Side-chain preferences of a nanobody modelled against a cyanobacterial protein

The target was an isopropylmalate/homocitrate/citramalate synthase from Cyanobacteriota, or possibly one domain of it. The site was a helical surface, approached by the CDR2 and CDR3 loops of a nanobody. All structures and binding outcomes described here were predicted by computation, and none was measured.

Target sequence: MEKEDFLYPRSRYYGQVKPENLVFNANLQEFAQKVNLICNLETGGKITTIEAYEEIKALWKELKKSKNSLQIDQDSSEGDTGNT

Starting nanobody: EVQLVESGGGLVKPGGSLRLSCAASGFDLSTKGNAWFRQAPGKEREFVSAISSLGITSYADSVKGRFTISRDNAKNSLYLQMNSLRAEDTAVYYCAASKSSPLLLISAEDYDYWGQGTLVTVSS

Modelled complex:
């Protein structure tokens, strides 16, 4: 096992090995960790429940943009003219 | 006012090393995604490397294993260590940051703030 088989420090990625899937997996892990941080702030009384909801919603919008920018799901059978 | 200022470019022989720096002001690099892009003459700007708010990194295949992105949050600075340089690495290198996203972003269109660029020439 090569040292570089680890793609991300938090969890090993076992899914499809395409460059965009690796990047999106990293963004999924970042999303999960930031949601946990937001929940901890709400539990600790540092932000309100509605503030936590709105922060997670904003983070989800960024994750959705990442999915679209990386064309996740669009590689799987789209009518690419260069179907090789 | 947001500014990104690159430095550290120059002339280097093949196999050599350079370290690029990008100093940010008016904005905290550590809360958003940051990246290096490059543009060779006559070519489109291409992704080199990115780092997320939490420090997760990604590299273009052409530079993986030779280049290392890092960020010093205390100095509000982004770095690119470039080793084993090749002629095809000759380009203007740009520092970029997102205004809104903390994520890894690999498309130039995803970045809002850009530096002026610093020229790296790898001479044969």
């Amino acid at each position: 096992m090569e040292k570089e088989d680890f793609l991300y420090p938090r969890s090993r990625y076992y899914g499809q090995v395409k460059p965009e899937n690796l990047v999106f997996n990293a963004n999924l892990q970042e999303f999960a960790q930031k949601v946990n941080l937001i929940c901890n702030l709400e539990t600790g009384g540092k932000i309100t429940t509605i503030e936590a909801y709105e922060e997670i919603k904003a983070l989800w919008k960024e994750l959705k943009k990442s999915k679209n920018s990386l064309q996740i799901d669009q590689d799987s059978s789209e009518g690419d003219t260069g179907n090789t | 006012e947001v500014q990104l200022v690159e430095s550290g470019g120059g002339l280097v022989k093949p196999g050599g090393s350079l370290r690029l720096s990008c100093a940010a002001s008016g904005f905290d690099l550590s809360t958003k995604g940051n990246a290096w892009f490059r543009q060779a003459p006559g070519k489109e700007r291409e992704f080199v490397s990115a780092i997320s708010s939490l420090g997760i990194t990604s590299y273009a295949d052409s530079v993986k294993g030779r280049f290392t992105i890092s960020r010093d949050n205390a100095k509000n600075s982004l770095y690119l260590q470039m080793n084993s340089l090749r002629a095809e690495d000759t380009a203007v290198y740009y520092c970029a940051a997102s205004k809104s996203s903390p994520l890894l972003l690999i498309s130039a269109e995803d970045y809002d703030y850009w530096g002026q660029g610093t020229l790296v020439t790898v001479s044969s």

Residues are numbered sequentially along each chain, without an antibody numbering scheme. In the starting model, nanobody residues Ser52 to Leu54 of CDR2 gathered around target Glu30, Gln33 and Lys34, while CDR3 spanned the surface from target Val23 and Asn27 to Glu62 and Leu70. Each design was compared with the parent, meaning the best design up to that point. Mutations always refer to the nanobody.

(1) D110T replaced a CDR3 aspartate that formed a hydrogen bond with target Ser69. The mutation was predicted to be severely damaging. No reliable binding geometry emerged, but threonine, being uncharged and shorter in reach, may have been unable to maintain that bond.

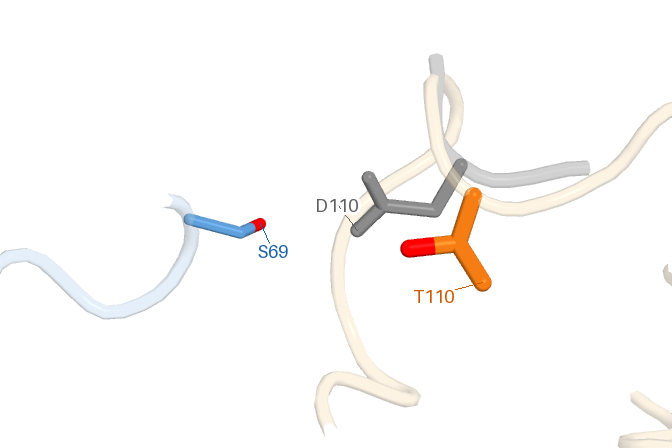
D110T overlaid on the parent's pose near target Ser69, with the old side chain in gray, the new one in orange and target residues in blue. Each close-up shows one of several predicted models, with close polar atoms joined by dashes; the discussion ignores those that don't recur across predictions.

(2) In CDR2, S58K put lysine in place of a serine that only grazed target Val23. The modelled interaction became weaker, and the nanobody could not be placed with certainty. A charged side chain was probably a poor neighbour for this nonpolar patch.

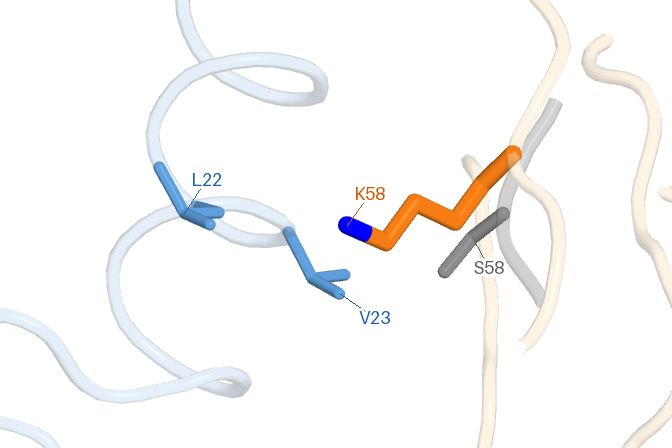
S58K with target Leu22 and Val23.

(3) L54Y altered a leucine that lay against target Glu30, Gln33 and Lys34 and hydrogen-bonded to Glu30 through its backbone. The predicted effect was strongly negative. Without a dependable model the cause remained uncertain, although leucine may have fitted these long side chains better than a rigid ring could.

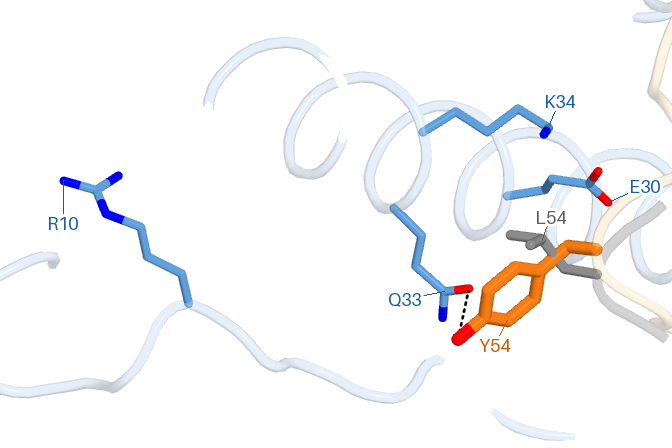
L54Y with target Arg10, Glu30, Gln33 and Lys34.

(4) This design combined S52H, L54W, L104T and I106L. In the parent, Ser52 and the Leu54 backbone hydrogen-bonded to target Glu30, the Leu104 backbone bonded to target Asn27, and Ile106 rested on target Val23 and Leu70. The design was far inferior by the score. Its placement was unresolved, and the loss could not be assigned to any one mutation.

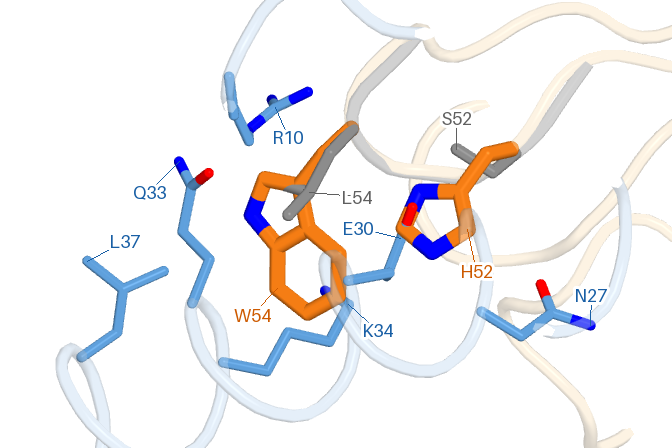
L54W and S52H overlaid on the parent's pose, near target Asn27, Glu30, Gln33 and Lys34.

(5) I106R exchanged the isoleucine touching target Val23 and Leu70 for arginine. This was predicted to be damaging, and no trustworthy complex was obtained. Bringing a charge between two hydrophobic side chains would plausibly strip it of water without offering a polar partner.

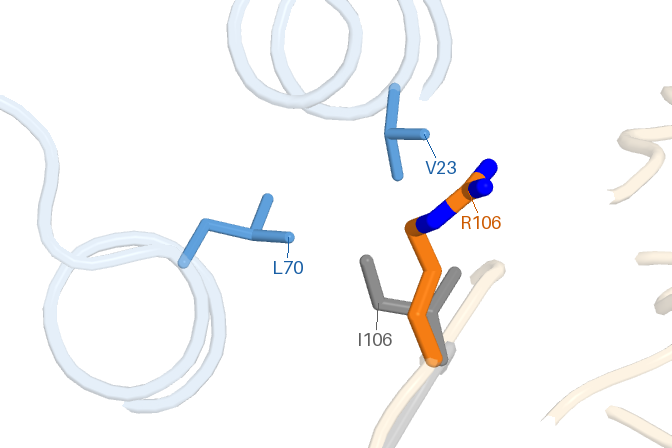
I106R superimposed on the parent's pose, with target Val23 and Leu70.

(6) L104H changed the residue whose backbone hydrogen-bonded to target Asn27. The modelled interaction became much weaker, with no well-defined orientation. Since histidine has the same backbone groups, the leucine side chain may have mattered by holding the loop in shape.

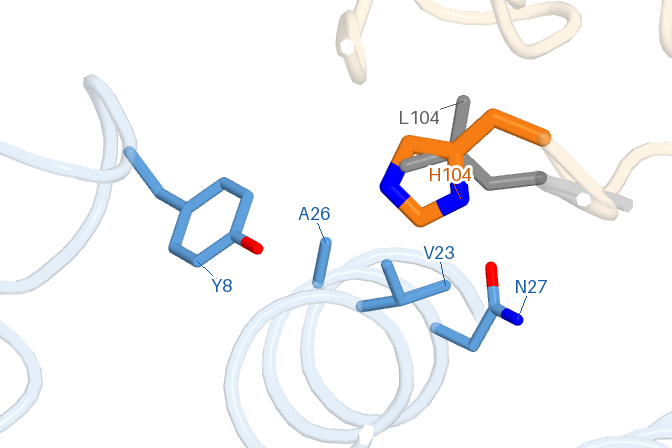
L104H overlaid on the parent's pose, with target Tyr8, Val23, Ala26 and Asn27.

(7) P102V replaced a proline seated against target Lys34 and Glu62. By the score, the design was greatly inferior, and its docking was uncertain. Valine is similar in size but lacks the ring that restrains proline's backbone, so the CDR3 conformation may have suffered.

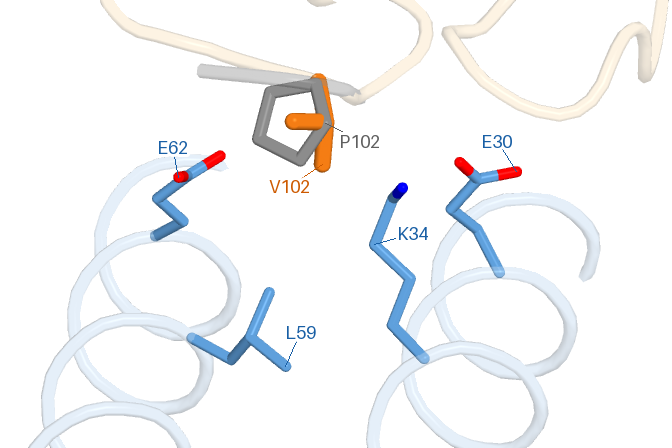
P102V with target Glu30, Lys34, Leu59 and Glu62.

(8) L103F enlarged a leucine in contact with target Asn27, Glu30, Glu62 and Leu63. The mutation was predicted to be highly advantageous, and this design became the parent. Phe103 kept those partners and also reached target Phe31 and Leu59. The ring probably filled a hydrophobic recess that leucine had left partly empty.

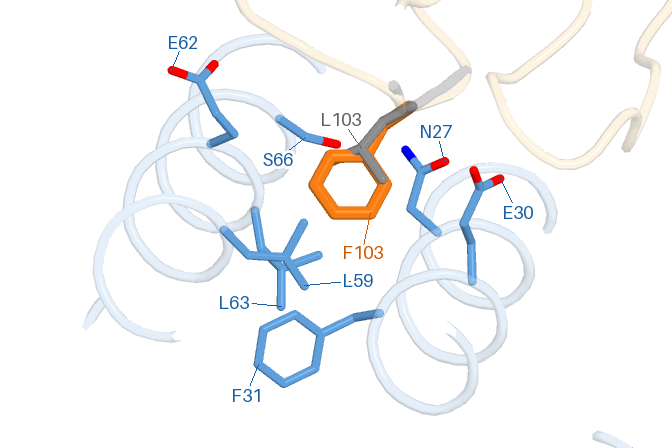
L103F among target Asn27, Glu30, Phe31, Leu59, Glu62 and Leu63.

(9) With Phe103 in place, P102I substituted isoleucine for the proline adjoining target Lys34 and Glu62. The predicted effect was sharply negative. No credible arrangement was found, which, as with valine, suggested that a branched hydrophobic residue could not reproduce the geometry of proline.

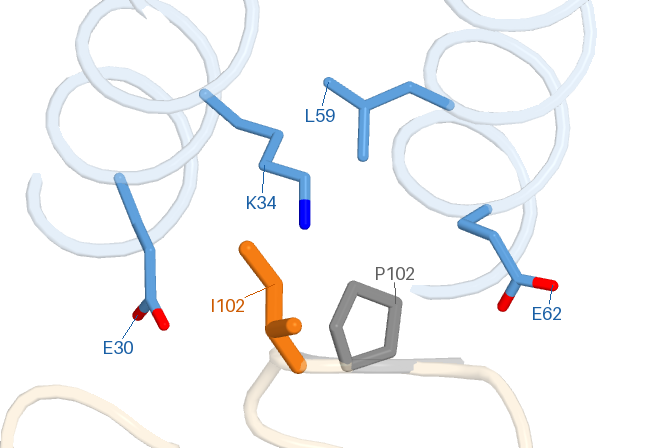
P102I with target Glu30, Lys34, Leu59 and Glu62.

(10) S53Q, L54S, S100H and D110S were introduced together. Ser53 had hydrogen-bonded to target Glu30 and Lys34, Leu54 had lain along target Glu30, Gln33 and Lys34, and Ser100 and Asp110 had bonded to target Glu62 and Ser69, respectively. The modelled interaction weakened greatly. Gln53 kept only the Lys34 bond, Ser54 traded its packing for an extra bond to Glu30, and His100 and Ser110 scarcely reached their partners. These losses together apparently outweighed the gains, which included a contact between nanobody Leu105 and target Ser66.

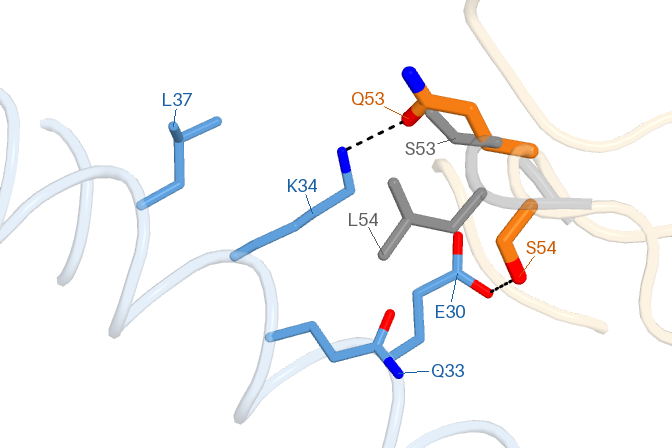
L54S and S53Q with target Glu30, Gln33, Lys34 and Leu37.

(11) I106G removed the side chain that covered target Val23 and Leu70. The design was inferior by the score. Gly106 made a backbone hydrogen bond to target Ser69, while nanobody Ile56 and Leu105 met target Tyr8 and Ser66, respectively. These additions seemingly did not compensate for the lost hydrophobic contact.

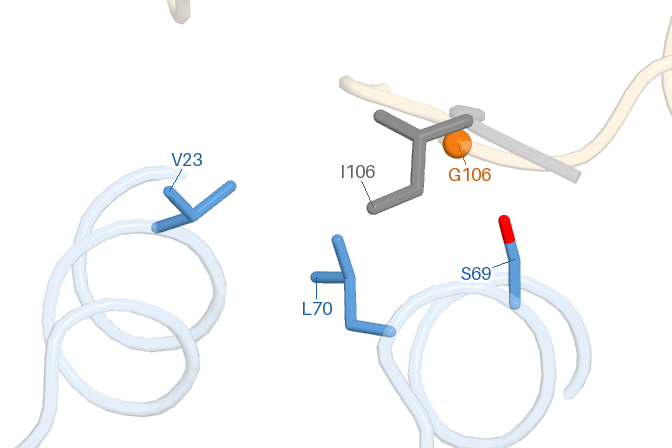
I106G with target Val23, Ser69 and Leu70.

(12) S107Y replaced a serine that made only marginal contact with target Ser69. The predicted effect was positive, and the mutation was carried forward alongside L103F. Tyr107 lay against target Ser69 and Leu70 and hydrogen-bonded to Glu20. Tyrosine probably suited the position because its ring could cover the helix surface while its hydroxyl reached a carboxylate.

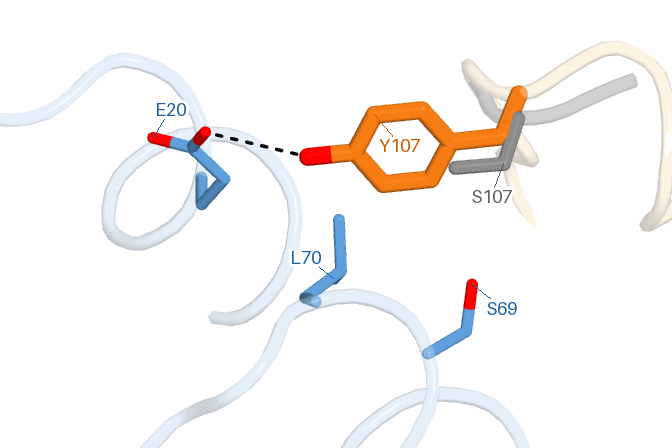
S107Y with target Glu20, Ser69 and Leu70.

(13) Y107L put leucine in place of the tyrosine linking target Glu20, Ser69 and Leu70. This was predicted to be very damaging. Of those three, Leu107 touched only Ser69, although nanobody Leu105 gained a contact with target Ser66. Hydrophobicity alone appeared insufficient without the reach and hydroxyl of tyrosine.

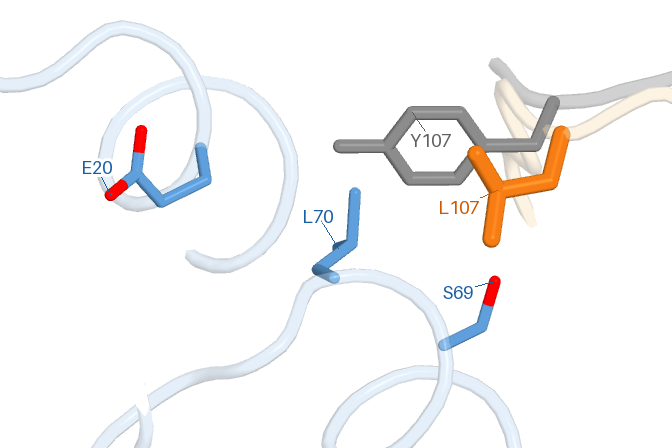
Y107L with target Glu20, Ser69 and Leu70.

(14) Y107R exchanged the same tyrosine, with its bond to target Glu20 and its packing against Ser69 and Leu70, for arginine. The modelled interaction became far weaker. Arg107 bonded to the backbone of target Ser69 and lay against Ser69 and Gln71, forming no salt bridge with Glu20. Elsewhere, nanobody Leu105 met target Ser66, but Ser53 lost its backbone bond to target Glu30 and Ile106 left target Val23, suggesting that the whole nanobody had shifted.

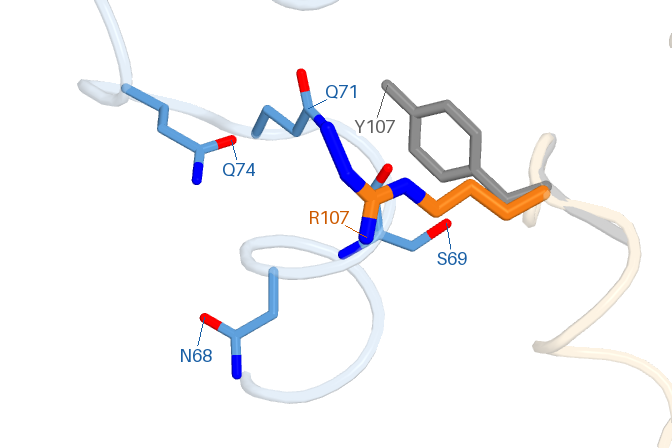
Y107R with the parent laid onto the new pose, near target Asn68, Ser69, Gln71 and Gln74.

(15) This design carried L54I, P102I, F103Y and L104T. Leu54 and Pro102 had flanked target Lys34, Phe103 had occupied the recess by target Phe31 and Leu59, and the Leu104 backbone had bonded to target Asn27. The combination was far inferior by the score and yielded no convincing complex. P102I, already predicted to be damaging alone, may have sufficed, so the other mutations could not be judged individually.

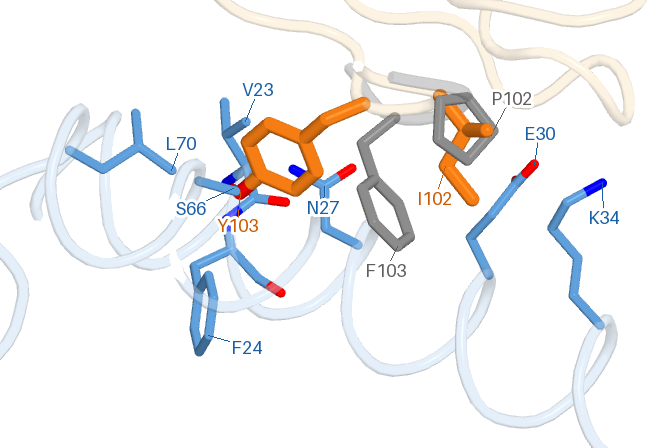
F103Y and P102I overlaid on the parent's pose, near target Phe24, Asn27, Glu30, Lys34 and Ser66.

(16) L54W, now made alone, replaced the leucine lying along target Glu30, Gln33 and Lys34. Its predicted effect was negative. Trp54 retained the backbone bond and the contacts with Glu30 and Gln33 but lost Lys34, while nanobody Ile56 reached target Ala26. The broad ring probably followed this surface less closely than leucine did.

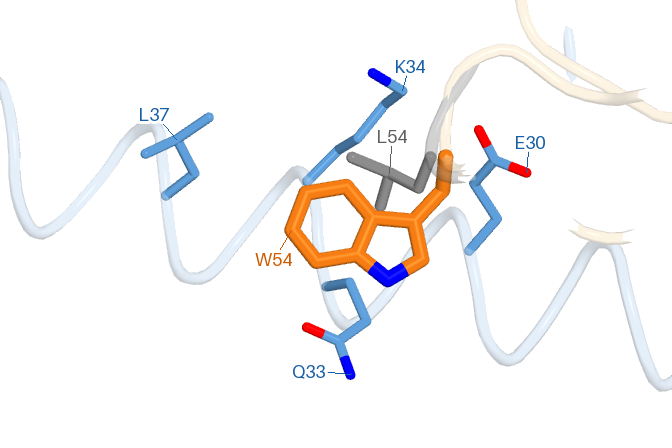
L54W with target Glu30, Gln33, Lys34 and Leu37.

(17) F103I changed the phenylalanine surrounded by target Asn27, Glu30, Phe31, Leu59, Glu62 and Leu63. The modelled interaction was much weaker, and the binding mode could not be established. Isoleucine, shorter and branched next to the backbone, presumably could not fill the recess.

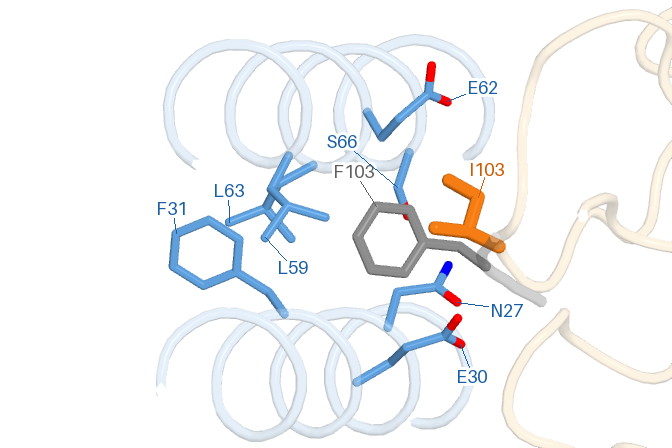
F103I among target Asn27, Glu30, Phe31, Leu59, Glu62 and Leu63.

(18) S58F, S100N, L105I and A108P were combined. Ser58 had brushed target Val23 and Ser100 had hydrogen-bonded to target Glu62, whereas Leu105 and Ala108 had no consistent partner on the target. The combination was predicted to be advantageous and was retained. Phe58 settled against target Pro19, Leu22 and Val23, Asn100 only skimmed Glu62, and Ile105 and Pro108 made no lasting contact. Burial of the nonpolar patch by Phe58 offered a plausible explanation, but no design isolated it, and the other mutations may have helped by shaping CDR3.

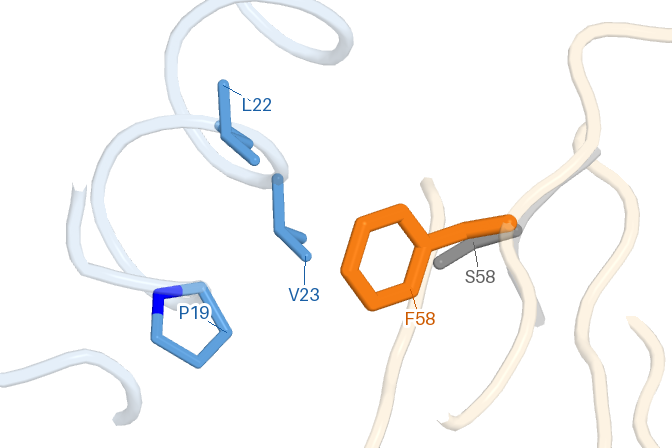
S58F with target Pro19, Leu22 and Val23.

Design 18 was the best of the series and, by the score, far superior to the starting nanobody. It carried S58F, S100N, L103F, L105I, S107Y and A108P, and its interface was predicted with confidence.

Final nanobody: EVQLVESGGGLVKPGGSLRLSCAASGFDLSTKGNAWFRQAPGKEREFVSAISSLGITFYADSVKGRFTISRDNAKNSLYLQMNSLRAEDTAVYYCAASKNSPFLIIYPEDYDYWGQGTLVTVSS

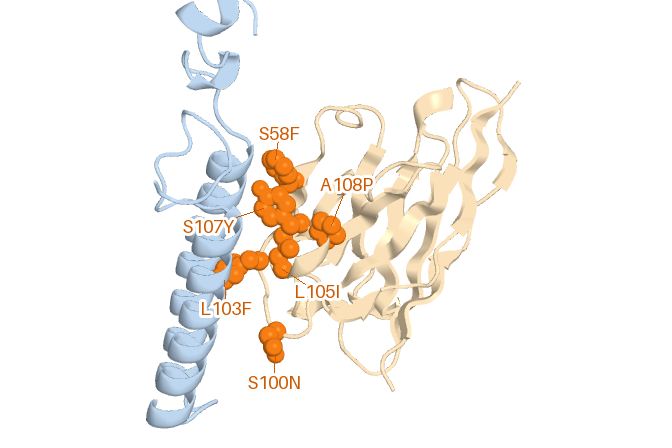
The whole final complex, with the target in pale blue, the nanobody in pale orange and the side chains that differ from the start as orange spheres.

Taken together, the predictions favored a binder that placed aromatic side chains at particular points on these helices. At the centre, position 103 preferred phenylalanine to leucine or isoleucine, apparently because it reached target Phe31 and Leu59. Its neighbours Pro102 and Leu104 were best retained, probably for loop shape. Toward the edge, the models favored hydrophobic Ile106 over target Val23 and Leu70, and tyrosine at 107, which combined packing with a hydrogen bond to target Glu20. Phenylalanine at 58 appeared to suit the patch around target Leu22, although it was tested only in combination.

The favored designs also kept the hydrogen bonds from Ser52 and Ser53 to the target's Glu30 and Lys34 region, the snug fit of Leu54 beside them, and the bond from Asp110 to target Ser69. The predictions disfavored positive charge at 58, 106 and 107, aromatic rings at 54, branched replacements for Pro102, and removal of the side chain at 106. New contacts at the periphery did not, in these models, make up for losing the packing at 54, 106 or 107.